Mutational analysis of an antibody Fv against an SMI1/KNR4 family protein

The target was a bacterial SMI1/KNR4 family protein: MTGDQLTLPAPLREAHDGGFDYDGGDGIDFEPYDAFLTLAETAEWWQAWSGNPSMDGVDFRIFGQDGTGGLAACWLVRPGEPIERQPVVFLGSEGEMSVVARDLAAYLWLLADGFGPMEATMWPQHEHRPRPDARRTTIAERYAPQARQTAPEVIEAARAEFPDFEPFIESLCH

The starting Fv, numbered sequentially along each of VH and VL, was: VH: QVQLVQSGAEVKKPGASVKVSCKASGYTFTDYLIHWVRQAPGQGLEWMGYIYPGNGRTKYNEKFRGKATMTSDTSASTAYMELSSLRSDDTAVYYCARNEGFDLEFHYWGQGTTVTVSS VL: DIVMTQSPSTLSASVGDRVTITCKASQDIEEHLAWYQQKPGKAPKLLISDADNLESGVPSRFSGSGSGTEFTLTISSLQPDDFATYFCQQQFDTVRTFGQGTKLEIK

Structure prediction before any mutation:
Amino acid sequence: MTGDQLTLPAPLREAHDGGFDYDGGDGIDFEPYDAFLTLAETAEWWQAWSGNPSMDGVDFRIFGQDGTGGLAACWLVRPGEPIERQPVVFLGSEGEMSVVARDLAAYLWLLADGFGPMEATMWPQHEHRPRPDARRTTIAERYAPQARQTAPEVIEAARAEFPDFEPFIESLCH
Amino acid sequence: QVQLVQSGAEVKKPGASVKVSCKASGYTFTDYLIHWVRQAPGQGLEWMGYIYPGNGRTKYNEKFRGKATMTSDTSASTAYMELSSLRSDDTAVYYCARNEGFDLEFHYWGQGTTVTVSS
Amino acid sequence: DIVMTQSPSTLSASVGDRVTITCKASQDIEEHLAWYQQKPGKAPKLLISDADNLESGVPSRFSGSGSGTEFTLTISSLQPDDFATYFCQQQFDTVRTFGQGTKLEIK
């Protein structure tokens, strides 16, 4: 993460534009940022969350939070790949965590089906139901027509591809 | 290097069919849409539709529904566009094209295939 | 379908001239507009993405601007290699549409 490039990819920015409505738990609890957090902000957040003063968090690009202060990020786990092809993860304020989408294309379809990072992390234990969003469906069709899928399909594929995410994160905590 | 290499020029009579090929190389064929664009002589460009070779899904511009059929052969890394019941106003250059990543624009184009329909 | 209207249809200019080509959309397409250059017998070549982003390898004398419904392509100092036909294209809608083209001719 350089100090020069905190700009969100256009598909991510467009999908987040207009914000989200929690709707008493039936909608999405997510406050997207206008840019990725800075290196200093990322390191500070990771050190507080993990209890590990050596964490700099450079493998993560944080782009938003839920109402409790859990954070969503792109996880730079695929060497040499652009940020748009990196998985999206959620790190909850109570320690809940998940890979919520295998890449940005899948994340667009997750949002289009009425799931944000927190809702995806809590599925299926929470009975959050798919809830198509016409505007975000249009955005997902524009950028990723080949990746059309339901939110459960997005979540299941992401967890299947990255089964070691939680052990990895736990290994970084003190 | 991404390359799209199209089949050669065709001369057809009205009522015939023609099948244009677009052979892809330099990337994973099943990961990207292949778009088809036509250009009638001295005219602008018209988007005809796309195929996703990964699962065979197609989307057609309604103007070309029933006229054009888009298919692919993943073992040959080749997309096809077939025009049926040819008429003289189907005379055009037909291009295949591909976008780059999440960019919506056409970064890669085939060299074009001229289809001439004359009685 | 979103109609894209270019002006002028033909433009005669000399080397060194500054030229401007205009593209108008029939509805708000935000910044989802591309510019292509096409030389006779060749496929189009992408010049500008998202209204104002110059593609890699395209000379800096080319620039784009605009948003919403009106867009421009500008060549600041025309070179011999720039005589071609130019097309705008919207990608706001899945059904992509192109302007009718502007032929730039040497005078």

All structures, and all effects of mutations on binding, were computed rather than measured.

1. The first mutant combined VL Q91L and VL F92Y, and predicted binding worsened. VL Q91 had grazed target R142, while VL F92 had packed against that arginine and hydrogen-bonded to it through the binder's backbone. The mutant could not be placed reliably, and neither mutation could be singled out.

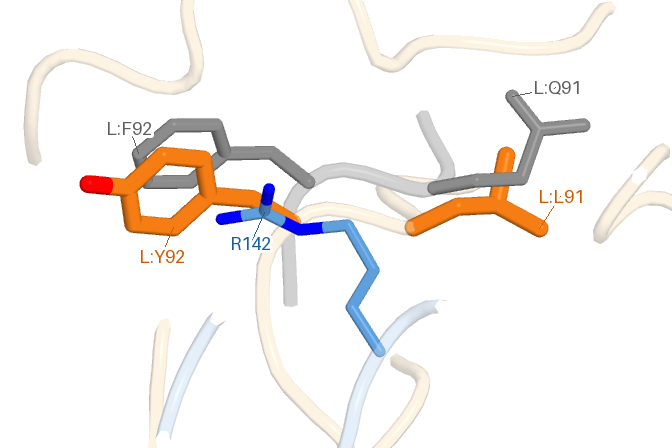
VL Q91L and VL F92Y beside target R142, with old side chains in gray, new ones in orange and target residues in blue. Each close-up shows one of several predicted models, with close polar atoms joined by dashes; a bond that most other predictions lack is treated as absent in the text.

2. When introduced into the starting design, VH L33K impaired predicted binding. The leucine had lightly touched target P145 and Q146, and no dependable complex emerged with lysine. A charge may have been poorly tolerated so near the proline.

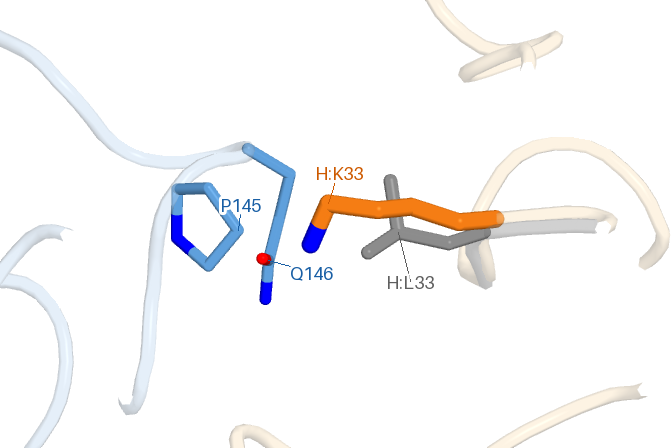
VH L33K, overlaid on the earlier pose, with target P145 and Q146.

3. VH E100N with VL R96Y was predicted to favor complex formation, and this mutant became the working design. Neither original residue had contacted the target consistently, nor did VH N100. VL Y96 brushed target R142, and VL T94 gained packing against target E141. Removing a positive charge near the target arginine may have helped, although the mutations were not tested separately.

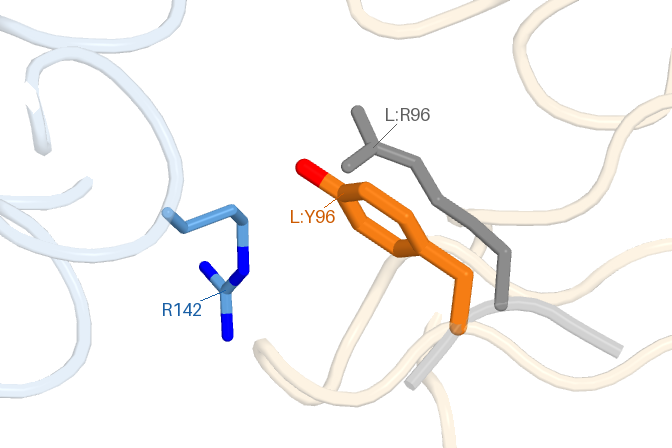
VL R96Y beside target R142.

4. The VH D103E and VL Q91V changes seemed to help in the model, and both were carried forward. VH position 103 made no persistent contact before or after, and VL position 91 went from a backbone hydrogen bond with target R142 to a marginal contact. Elsewhere, VH D31 gained packing and a salt bridge with target R85, while approaching the like charge of target E81. The benefit may therefore have been indirect.

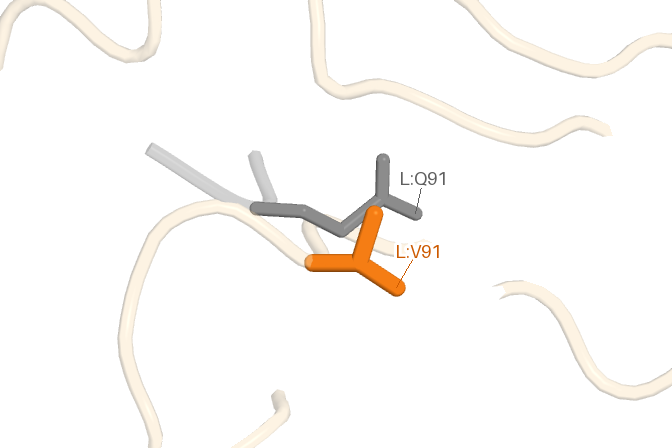
VL Q91V, with no target residue near enough to be drawn.

5. With VH Y52T and VH F102L introduced, predicted affinity fell sharply. VH F102 had nestled among target P11, E84, L104, A105, L108 and Y143, and leucine no longer packed against the last two. VH T52 lay against target P145 as well as Q146, the tyrosine's partner, but the binder shifted, and VH N55 and VH R57 lost their hydrogen bonds to the Q146 backbone. Underfilling a largely hydrophobic pocket plausibly contributed.

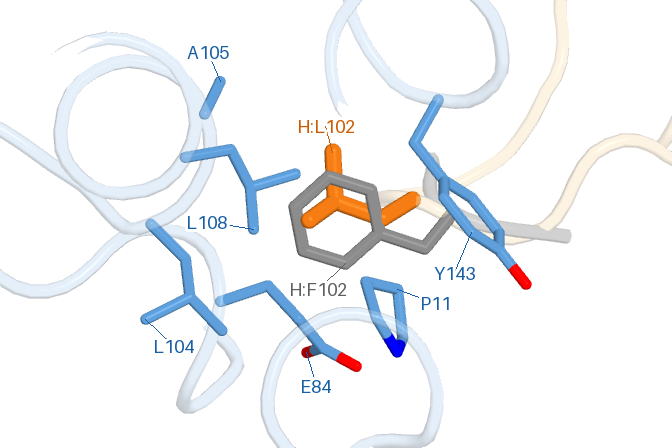
VH F102L among target P11, E84, L104, A105, L108 and Y143.

6. With VL H32G, computed affinity dropped steeply. In the working design, the histidine had only skimmed target E14, R142 and Y143, and glycine kept just the touch on R142. Such light contacts did not explain so large a loss; glycine may have loosened the loop or left a cavity.

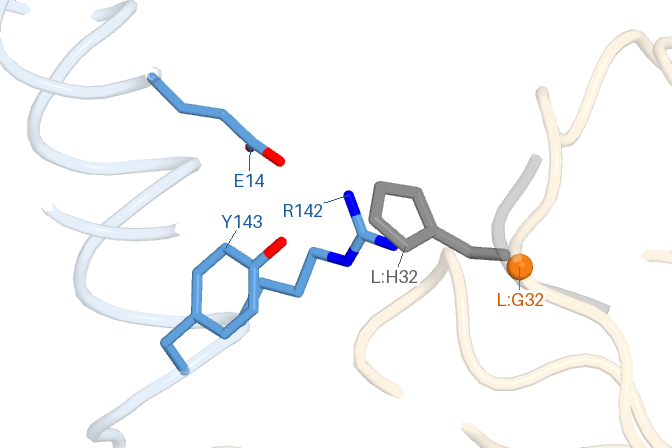
VL H32G near target E14, R142 and Y143.

7. For VH Y52H, the predicted consequence was much weaker binding. The tyrosine had packed against target Q146, whereas the mutant had no well-defined binding orientation. The smaller, more polar imidazole was apparently a poor substitute for the phenol ring.

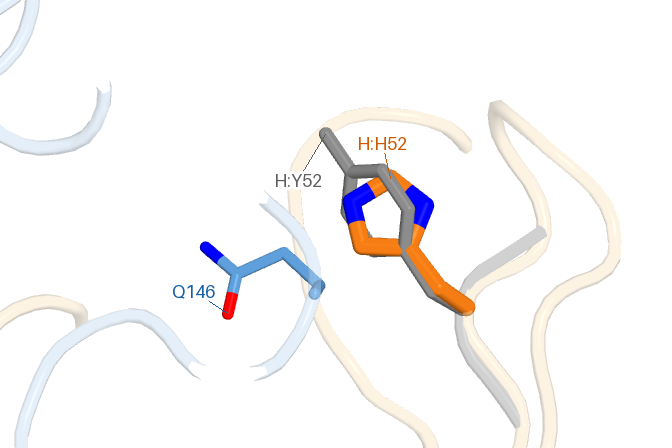
VH Y52H, overlaid on the earlier pose, with target Q146.

8. When introduced into the working design, VH R57L improved predicted binding and was retained. Leucine gave up the arginine's hydrogen bonds to the backbone of target Q146 and R148 but still packed against Q146. VL H32 gained a hydrogen bond to target E14, and VH D31 was no longer close to target E81, although VH Y50 lost its packing on target P145. Leucine may have supplied the useful packing without the cost of desolvating a flexible, charged side chain.

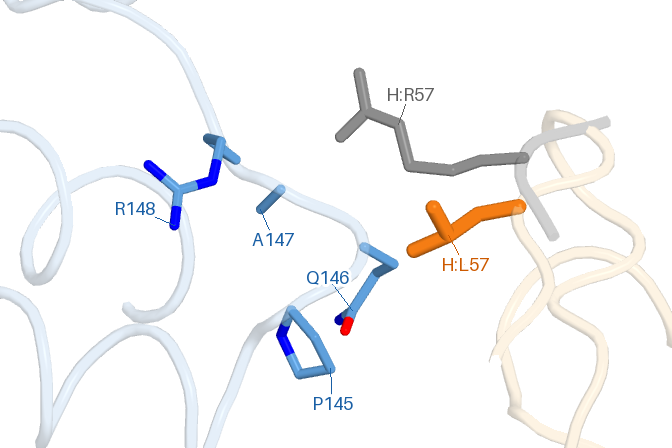
VH R57L beside target P145, Q146, A147 and R148.

9. VH L57V with VH F102W was predicted to disfavor complex formation. The shorter valine scarcely reached target Q146, while tryptophan kept the same pocket partners as phenylalanine. VL H32 exchanged its hydrogen bond to target E14 for packing on target R142, and VH Y50 regained target P145. Either the lost reach or crowding by the larger ring could have been responsible.

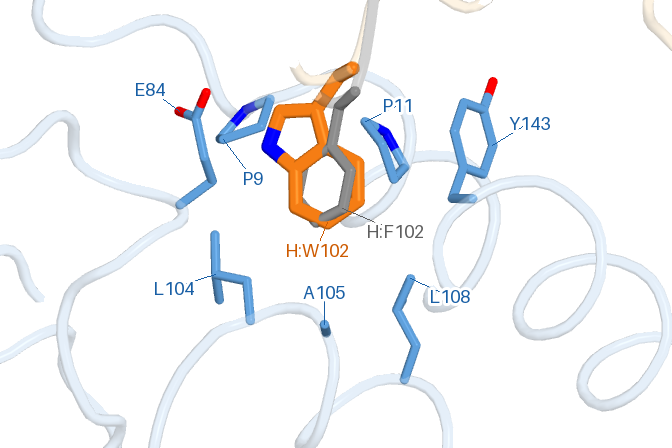
VH F102W among target residues including P11, L104, L108 and Y143.

10. The VH Y32D and VH L104F changes seemed to hurt modelled binding badly. VH position 32 had no stable target contact in either form. At VH position 104, packing moved from target R142 and Y143 to Y143 and P145. VL H32 lost its hydrogen bond to target E14, and VH D31 again neared target E81. These changes may have outweighed any relief as the acidic VL E30 and VL E31 left the vicinity of target E14.

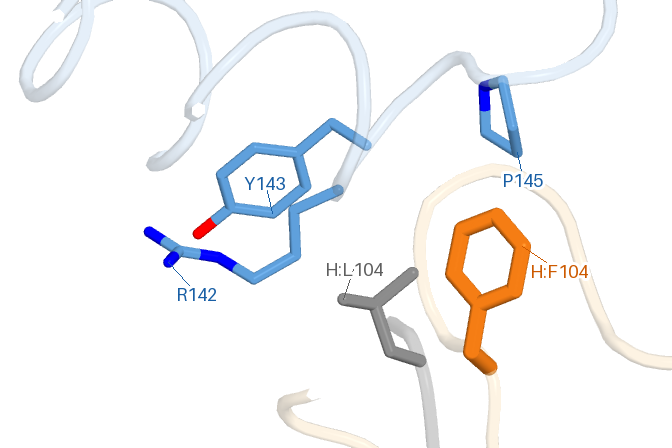
VH L104F beside target R142, Y143 and P145.

11. With VL F92Y introduced alone, predicted affinity held about steady, and the working design was unchanged. Tyrosine preserved both the backbone hydrogen bond and the packing with target R142, so its hydroxyl appeared to matter little. This pointed to VL Q91L as the likelier liability in the first mutant, although the background differed.

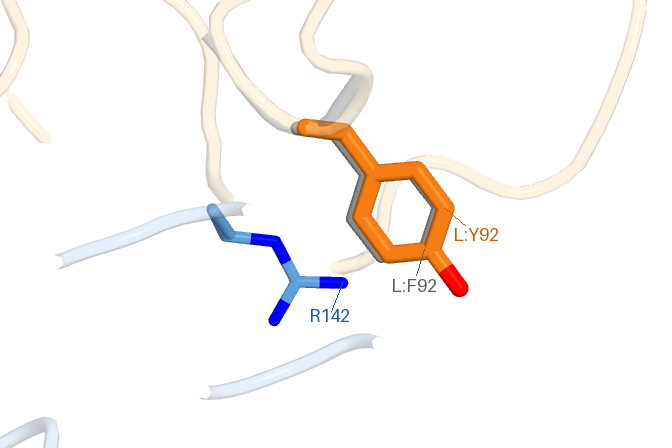
VL F92Y beside target R142.

12. With VH F102N and VL V91K, expected affinity fell greatly. The pocket packing of VH F102 and the slight contact of VL V91 with target R142 gave way to a complex too uncertain to interpret. A small amide in a hydrophobic pocket and a lysine near an arginine were both plausible causes.

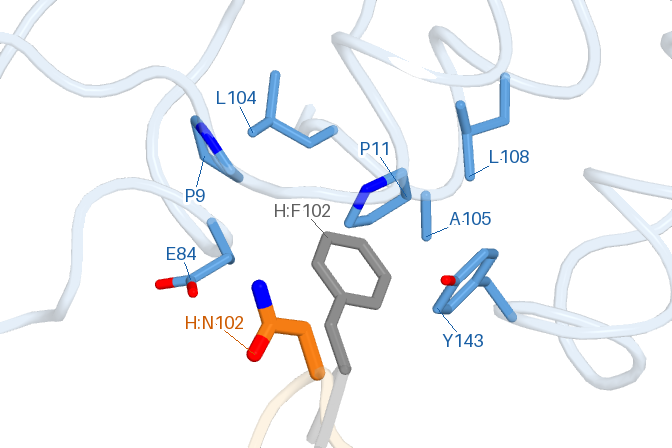
VH F102N, overlaid on the earlier pose, with target residues including P11, L104, L108 and Y143.

13. For VL H32W with VL F92Y, the computed result was far poorer binding. Tryptophan packed against target R142 and Y143 in place of the histidine's hydrogen bond to target E14. VH L104 lost its packing on those same residues, and VL Y92 kept only its backbone hydrogen bond to target R142. Since VL F92Y alone had been neutral, the bulky indole had probably displaced its neighbors.

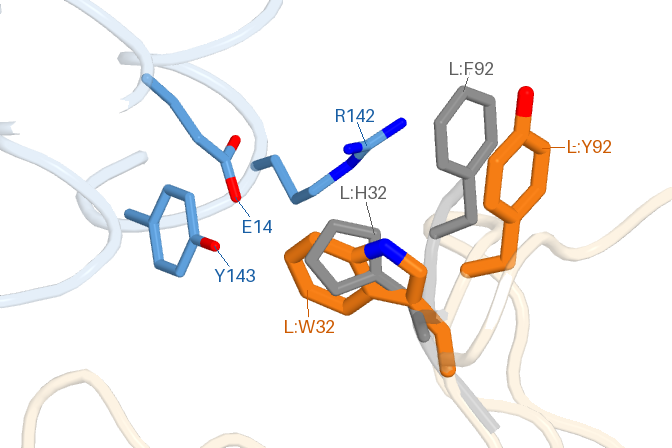
VL H32W and VL F92Y near target E14, R142 and Y143.

14. When introduced together, VH F102W and VH L104I impaired predicted binding. Both positions kept their packing partners, and VL H32 gained packing and a hydrogen bond with target R142, but VH N55 lost its hydrogen bond to the backbone of target Q146. These contacts gave no clear explanation. Both mutants containing VH W102 had fared worse, though neither isolated it.

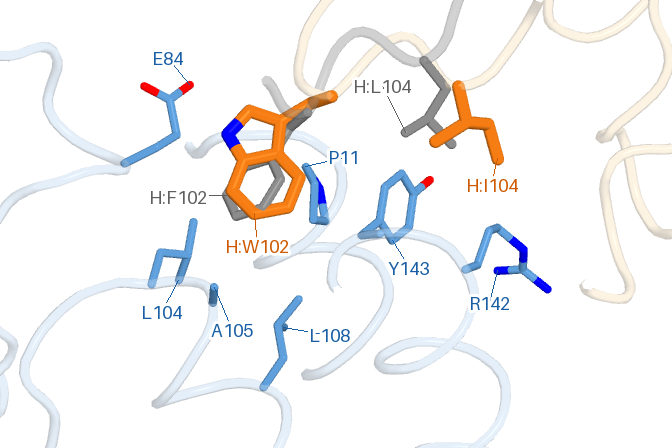
VH F102W and VH L104I among target residues including P11, L108, R142 and Y143.

15. VH L33S was predicted to leave complex formation essentially unaffected, and it was not adopted. Serine lost the leucine's faint contact with target P145, which thus appeared dispensable. The earlier penalty for lysine here probably reflected its charge or length rather than the absence of leucine.

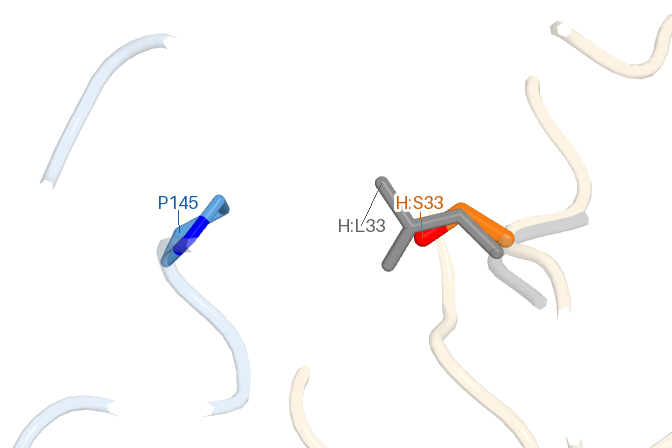
VH L33S near target P145.

16. The VH Y52R and VL F92D changes seemed to hurt predicted binding severely. Aromatic rings that had rested against target Q146 and R142, respectively, were replaced by charged groups, and no trustworthy placement was found. Aspartate might in principle have paired with the target arginine, but any such attraction apparently failed to offset the loss of the rings.

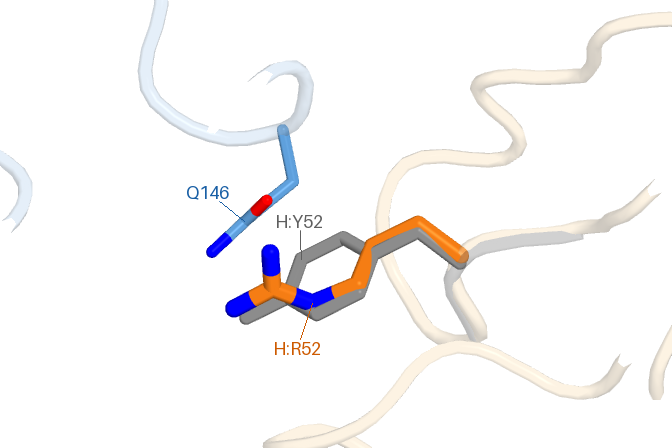
VH Y52R, overlaid on the earlier pose, with target Q146.

17. With VH L33I and VH L104S introduced, modelled affinity fell far below that of the working design. Serine hydrogen-bonded to the backbone of target R142 but forfeited the leucine's packing on target R142 and Y143, and VH N55 lost its bond to target Q146. Added packing, including that of VH I33 and VH Y50 on target P145, did not compensate. The loss of nonpolar bulk at VH position 104 was the likelier cause, though it was not isolated.

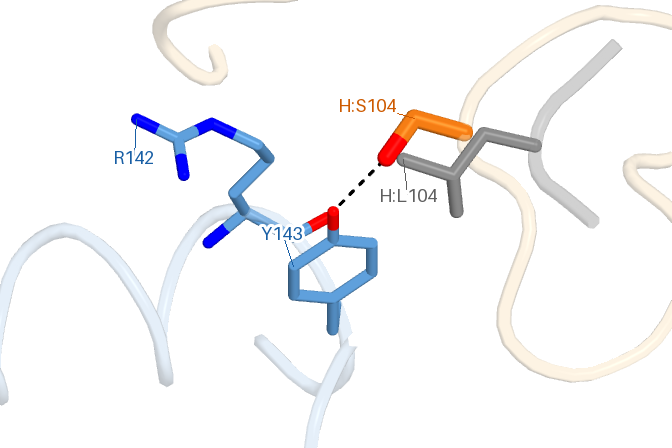
VH L104S beside target R142 and Y143.

The best design overall was mutant 8, which carried VH R57L, E100N and D103E together with VL Q91V and R96Y. Its interface was modelled with confidence, and it was predicted to bind far better than the starting Fv. Its sequence was: VH: QVQLVQSGAEVKKPGASVKVSCKASGYTFTDYLIHWVRQAPGQGLEWMGYIYPGNGLTKYNEKFRGKATMTSDTSASTAYMELSSLRSDDTAVYYCARNNGFELEFHYWGQGTTVTVSS VL: DIVMTQSPSTLSASVGDRVTITCKASQDIEEHLAWYQQKPGKAPKLLISDADNLESGVPSRFSGSGSGTEFTLTISSLQPDDFATYFCQQVFDTVYTFGQGTKLEIK

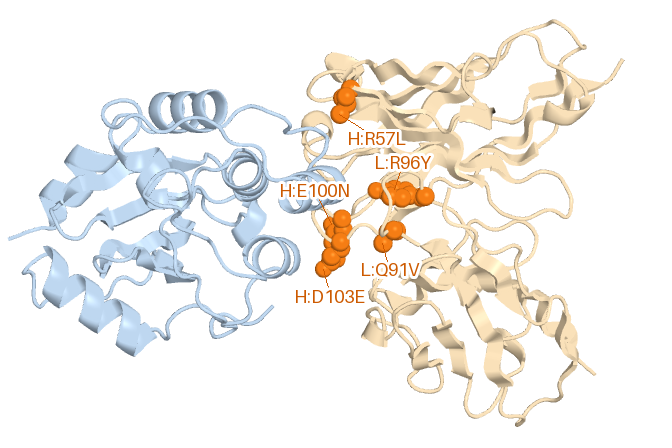
The final complex, with the target in pale blue, the binder in pale orange and side chains that differ from the start as orange spheres.

Taken together, the predictions favored an interface built on closely fitted aromatic and aliphatic side chains. Phenylalanine was preferred at VH position 102, in the pocket lined by target P11, E84, L104, A105, L108 and Y143, and leucine at VH position 104, against target R142 and Y143. Around target Q146, they favored tyrosine at VH position 52 and leucine over arginine at VH position 57, with VH N55 bonding to the target backbone. VL position 32 was best served by histidine, hydrogen-bonded to target E14, while VL position 92 accepted phenylalanine or tyrosine against target R142. The pairs VH N100 with VL Y96 and VH E103 with VL V91 were favored despite little direct contact, the latter accompanying a salt bridge from VH D31 to target R85.

The predictions argued most directly against glycine at VL position 32, histidine at VH position 52 and lysine at VH position 33. Paired mutations further suggested avoiding tryptophan at VL position 32, changes of size, shape or polarity at VH positions 102 and 104, and charged replacements for the contacting aromatic rings.